Student: A lone tryptophan stands out in the C-terminal stretch of this target, an SsgA family sporulation and cell division regulator from Streptomyces flaveolus.

The target sequence is: MAEDQVNACTDGVSRPQVDPLRLRARWLVRPSSPVPVYVTFQFDQVRPFIVATTFEPDERSPVTWHISRELLHDGLVERSGSGDVHLWPWWTGASWVLCIRLCQQRETALFEVDLEAVEHWLSGTYDVVPAAEELKGIDWEALVAHLLG

The starting minibinder, 70 residues long, is: MKSVKEITLEDFVEQNFEEFRKILISLLKKVEEENKNEEDEEIKKWRFEEAMSIFKALVLERFDKFISSN

How are the designs judged?

Tutor: Structures and binding changes alike are computed predictions, not measurements. Each design makes substitutions in the best binder so far, the parent, and is compared with it.

Student: Is F63→Y with I67→L, both in the binder's second helix, a predicted upgrade?

Tutor: No, more of a sidegrade. One adds a hydroxyl and the other moves a branch point, but neither parent nor variant has a reliable placement on the target. The parent stays.

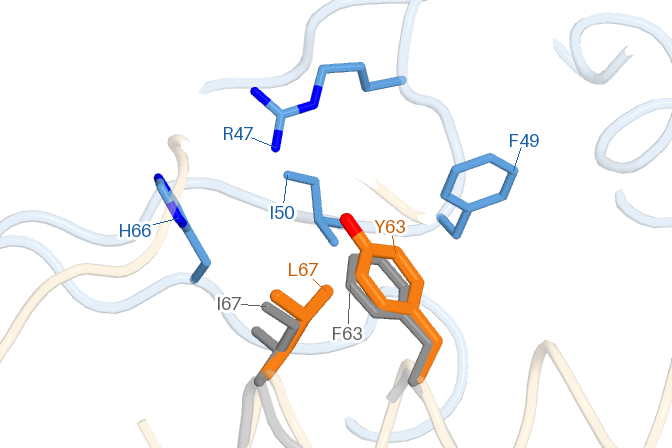
F63→Y and I67→L near target R47, F49, I50 and H66, with the old binder overlaid on the new pose, old side chains gray, new ones orange and target residues blue. These views use one predicted model apiece and draw its polar contacts as dashes; the discussion ignores those that don't recur across predictions.

Student: Is binder S68→K, late in that helix, expected to increase affinity?

Tutor: No real change is expected, so it isn't kept. With the added positive charge, the pose remains too uncertain to assign contacts.

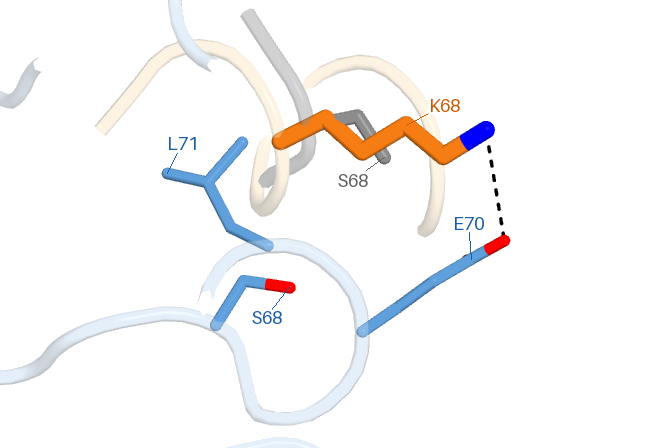
Binder S68→K, overlaid in the new pose beside target S68, E70 and L71.

Student: Is K2→P, in the N-terminal loop, predicted to bind worse than the parent?

Tutor: No, they're comparable, and the parent stays. Proline removes a charge and restricts the backbone, yet the binder still finds no definite seat.

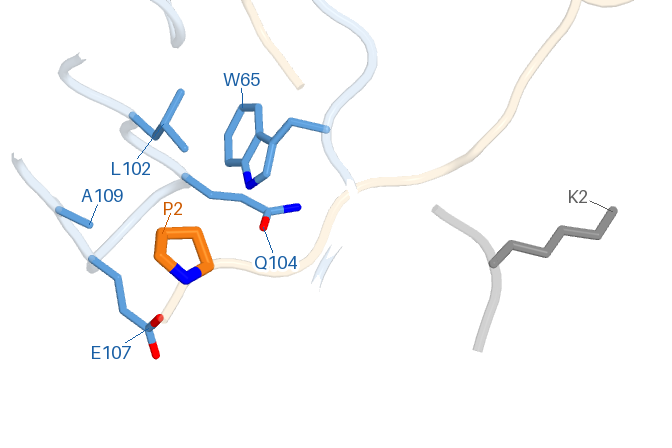
K2→P, overlaid in the new pose near target W65, L102, Q104 and E107.

Student: What's the verdict on V13→Q and L24→Y in the first helix, with E61→D in the second?

Tutor: Unfavorable: weaker predicted binding, so all are dropped. Making two hydrophobic positions more polar may hurt, but there are no trustworthy contacts to explain it.

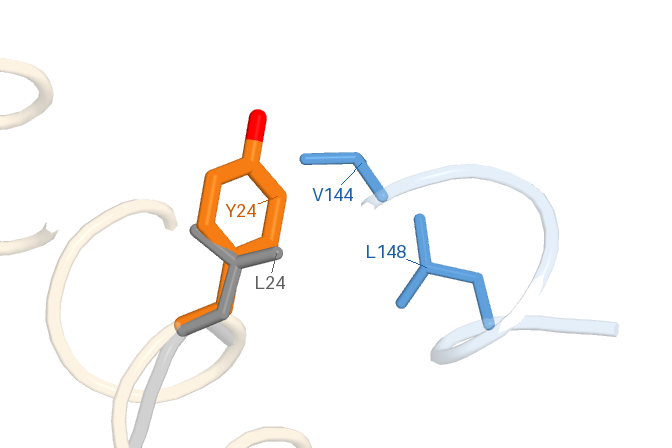
L24→Y, overlaid in the new pose near target V144 and L148.

Student: Does F63→Y alone bind more tightly than the parent?

Tutor: No, predicted binding is essentially unchanged. The hydroxyl leaves the docking unresolved, and the binder keeps F63.

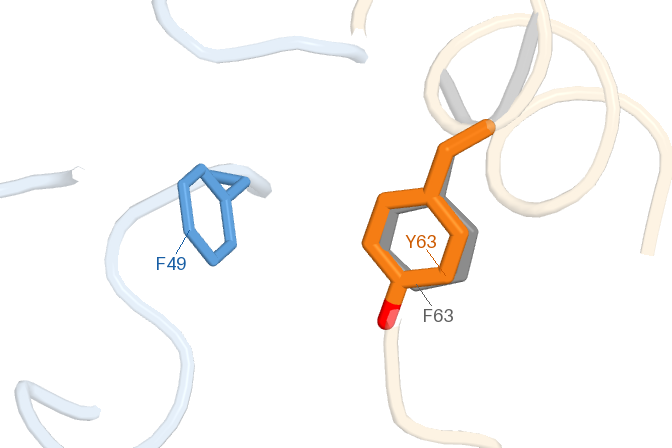
F63→Y, overlaid in the new pose beside target F49.

Student: If a design with K2→P, E6→A and L60→V were built, would it beat the parent?

Tutor: Most likely, yes, by the prediction, and it becomes the parent. A defined pose now appears. V60, in the second helix, nestles against the target's hydrophobic F49, L135 and W140, the tryptophan you mention. In the loop, P2 only grazes target V63, T64 and Q104, and A6 brushes R47 and H66. Compact valine may fit that patch better than leucine, but the substitutions arrive together, and P2 alone makes no clear difference.

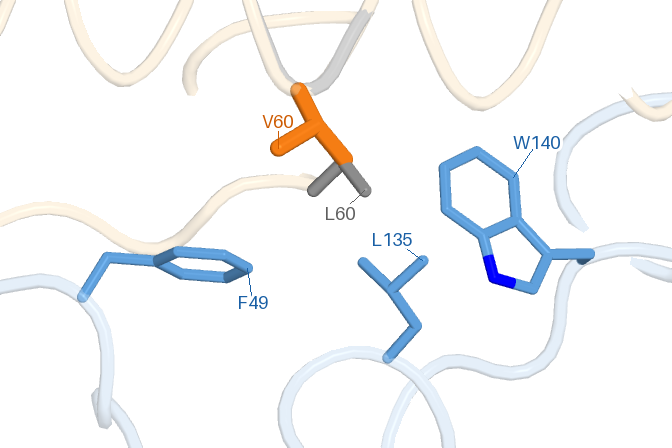
L60→V, overlaid in the new pose with target F49, L135 and W140.

Student: Is D64→R in the second helix, with N70→Q at the C-terminus, an upgrade?

Tutor: Yes, a predicted upgrade, and both carry forward. Binder D64 sits close to target E70, acid facing acid. R64 instead forms salt bridges with E70 and E134 and leans on F49. Binder N70 rests on target W65, whereas Q70 only skims W65, H66, D84 and V85. Binder V4 and L9 also leave target H66 and F49, respectively. Turning repulsion into attraction is a plausible cause, though it isn't isolated.

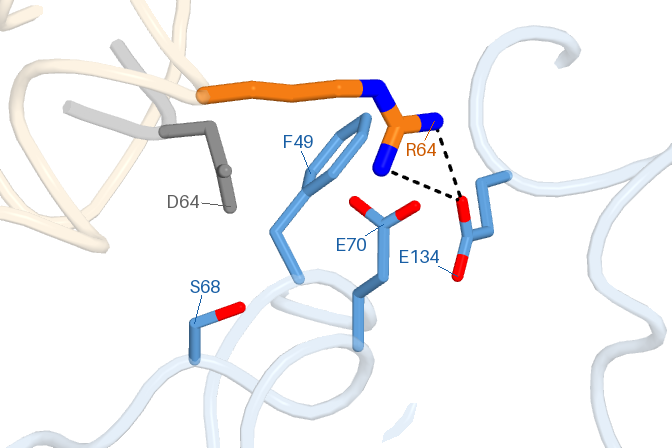
D64→R with target F49, S68, E70 and E134.

Student: On this parent, is S68→K expected to increase affinity?

Tutor: Yes, a large increase is expected, making this the new parent. The serine lies against target L71. Lysine keeps that contact, lies along E70 and forms salt bridges with E70 and D74, although binder R64 gives up its E70 bridge and F49 contact. The same substitution is neutral in the starting design, so it probably pays only once the helix is seated beside these acids.

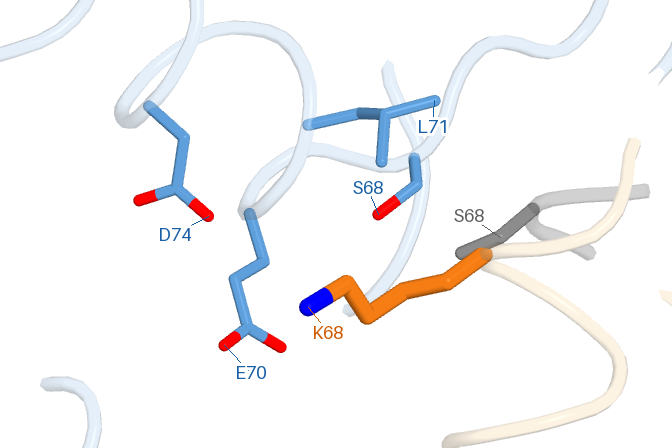
Binder S68→K with target S68, E70, L71 and D74.

Student: Is P2→L, with F20→M and L28→I in the first helix, worse at binding than the parent?

Tutor: Yes, it's predicted to be worse, and is discarded. L2 reaches target Q104, where proline has no steady partner. Binder positions 20 and 28 still meet target L147 and L148, respectively. The new shapes may fit those leucines less well, but the contacts don't identify a culprit.

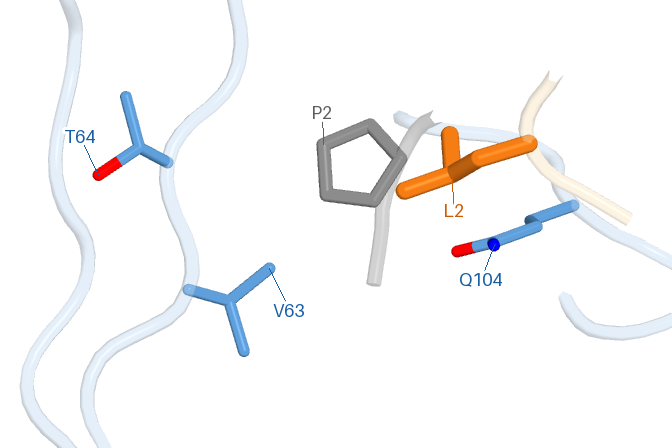
P2→L with target V63, T64 and Q104.

Student: What's the binding verdict on A6→N in the N-terminal loop?

Tutor: Unfavorable: weaker modelled binding, so A6 stays. Alanine makes no lasting contact, and asparagine only brushes target R47, I50 and H66. Binder R64 gains a hydrogen bond to the backbone of target A131, but binder I7 comes off target R47. Asparagine may disturb how its neighbor sits.

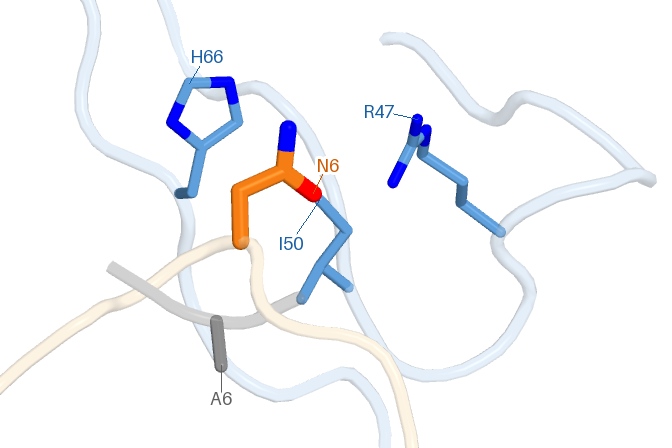
A6→N with target R47, I50 and H66.

Student: Does A6→N combined with E10→P bind more tightly than the parent?

Tutor: No, predicted binding is weaker, and neither is kept. N6 now settles on target R47 and H66, while binder P2 gains target Q104 and binder R64 regains F49. Yet I7 again loses R47. Binder E10 grazes target I138, D139 and L143, and P10 only L143. Proline might also strain the first helix, but A6→N is unfavorable even without it.

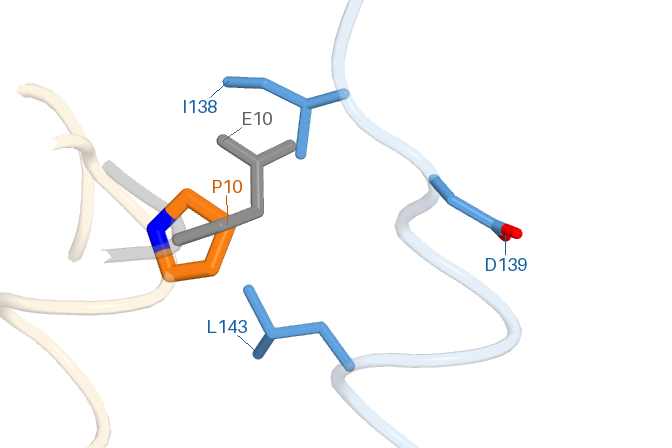
E10→P with target I138, D139 and L143.

Student: Assuming D11→E with I67→L were built, would it beat the parent?

Tutor: Most likely, yes, according to the prediction, and both are adopted. Position 11, in the first helix, has no steady target contact either way. Binder I67 touches target F49, while L67 spans F49 and I50. Binder K5 gains a hydrogen bond to the backbone of target H66, and R64 recovers its bridge to E70. Leucine may cover the patch better, and glutamate may steady the helix, but their effects can't be separated.

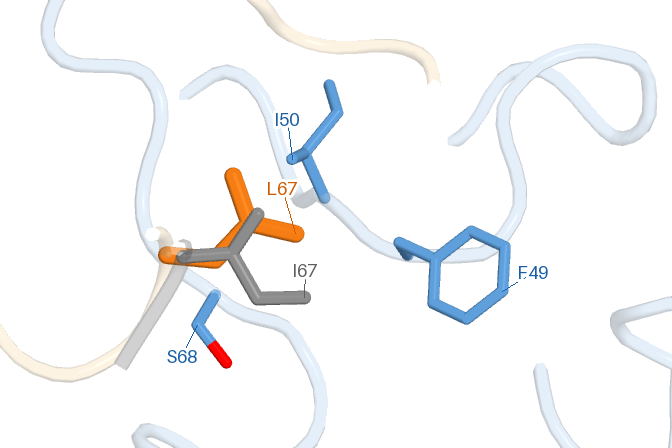
I67→L with target F49, I50 and S68.

Student: Is Q70→W, at the binder's tip, an upgrade?

Tutor: No, a predicted downgrade, so Q70 remains. Its backbone hydrogen-bonds to that of target D84 in this parent. W70 extends the backbone pairing to G83 and V85 and rests on H66, but binder K5 loses its bond to H66 and I7 loses target I50. The bulky ring may be displacing the binder's N-terminal loop.

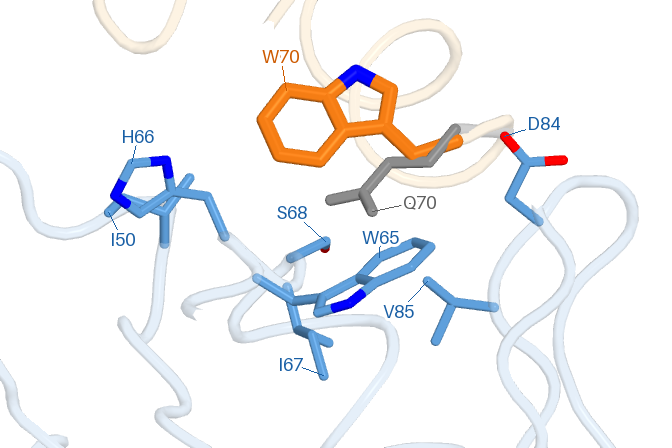
Q70→W with target I50, W65, H66, D84 and V85.

Student: Is F63→W expected to increase affinity?

Tutor: No, a large decrease is expected, and the parent stands. Either ring lies on target F49. With tryptophan, binder A6 picks up target H66, but K5 loses its bond there and I7 leaves both I50 and H66. The larger ring perhaps shifts the binder enough to loosen that loop.

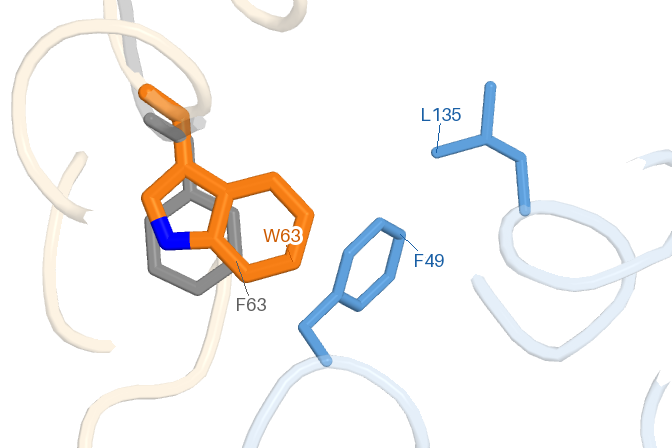
F63→W with target F49 and L135.

Student: Is V13→M with V60→M, one in each helix, worse than the parent?

Tutor: Yes, far worse in predicted binding, so both valines stay. M13 keeps valine's contacts with target L143 and L147. V60 touches target L135 and W140, and M60 adds F49 and I138. However, binder K5's hydrogen bond and R64's bridge to E70 disappear. Longer side chains may prop the interface apart, though either could be responsible.

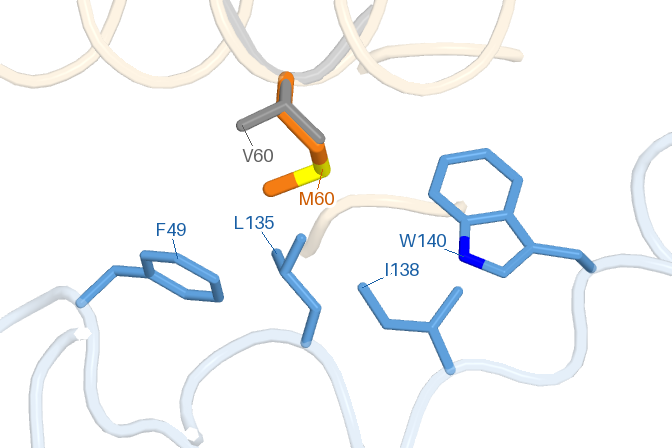
V60→M with target F49, L135, I138 and W140.

Student: What's the verdict on T8→E, just before the first helix?

Tutor: Unfavorable: much weaker predicted binding, and T8 is retained. Both side chains lie against target R47, and glutamate even adds a salt bridge to it, while binder K5 loses its bond to H66. Those contacts hardly explain so large a drop. Threonine often caps the start of a helix, so a structural role is possible.

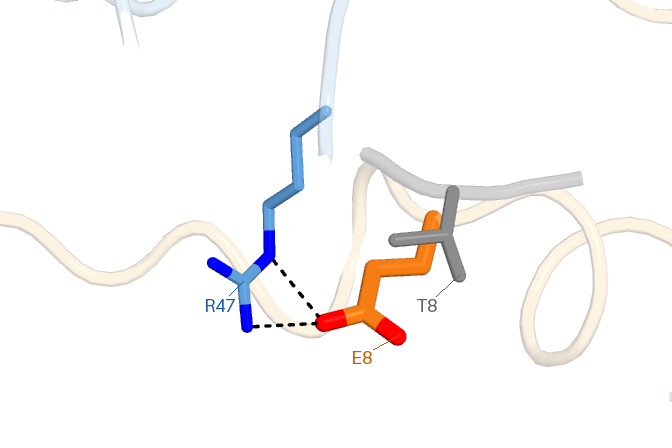
T8→E with target R47.

Student: Does R62→N in the second helix, with Q70→N, bind more tightly than the parent?

Tutor: No, computed binding is essentially unchanged, and the parent stays. Neither residue at 62 engages the target steadily. N70 trades Q70's backbone bond with target D84 for light contact with W65, D84 and V85. Binder S69 takes over that bond and adds one to target S82, which may compensate.

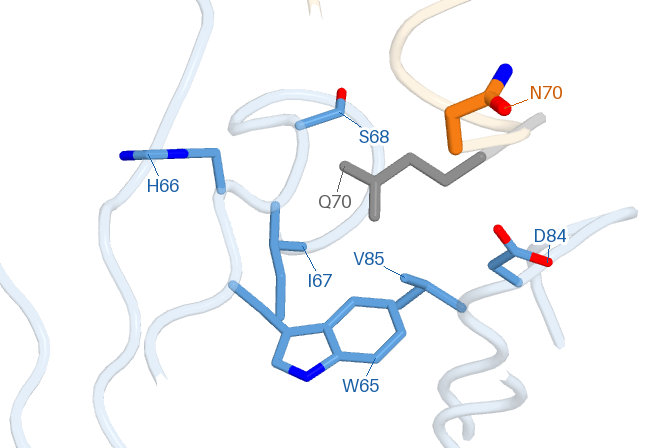
Q70→N with target W65, H66, D84 and V85.

Student: Which design is best overall?

Tutor: The one carrying K2→P, E6→A, D11→E, L60→V, D64→R, I67→L, S68→K and N70→Q. It has a confidently modelled interface and is predicted to bind far better than the start.

Its sequence is: MPSVKAITLEEFVEQNFEEFRKILISLLKKVEEENKNEEDEEIKKWRFEEAMSIFKALVVERFRKFLKSQ

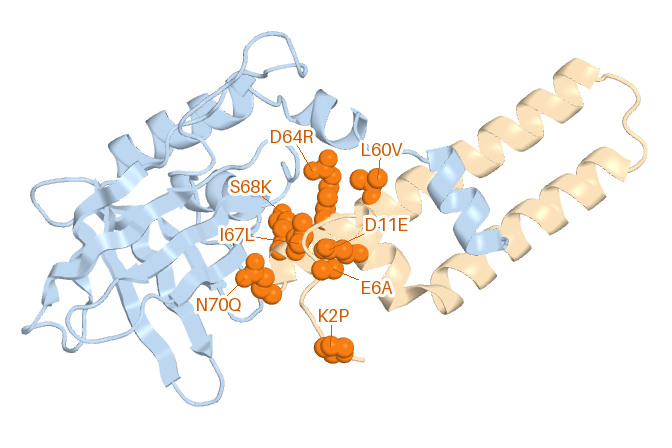
The final complex, with the target pale blue, the binder pale orange and side chains that differ from the start as orange spheres.

Student: So what does this target want from a binder?

Tutor: The predictions favor a closely fitted hydrophobic face with positive charge beside it. On the second helix, K56, V59 and V60 meet target W140, F63 and L67 cover F49, and long basic side chains at 64 and 68 pair with the target's acidic E70, D74 and E134. On the first helix, L9 meets target I138 and W140, while hydrophobic V13, F17, F20, L24 and L28 line the target's L143, V144, L147 and L148. Binder E14 and R21 add hydrogen bonds along that edge.

They also favor an undisturbed N-terminal loop, with K5 bonded to the backbone of target H66, I7 against R47, I50 and H66, alanine at 6 and threonine at 8. They argue against glutamate at 8, asparagine at 6, tryptophan at 63 or 70, methionines at 13 and 60 together, and probably an acid at 64. An added contact here often comes with a loss elsewhere, so judge each substitution across the whole interface.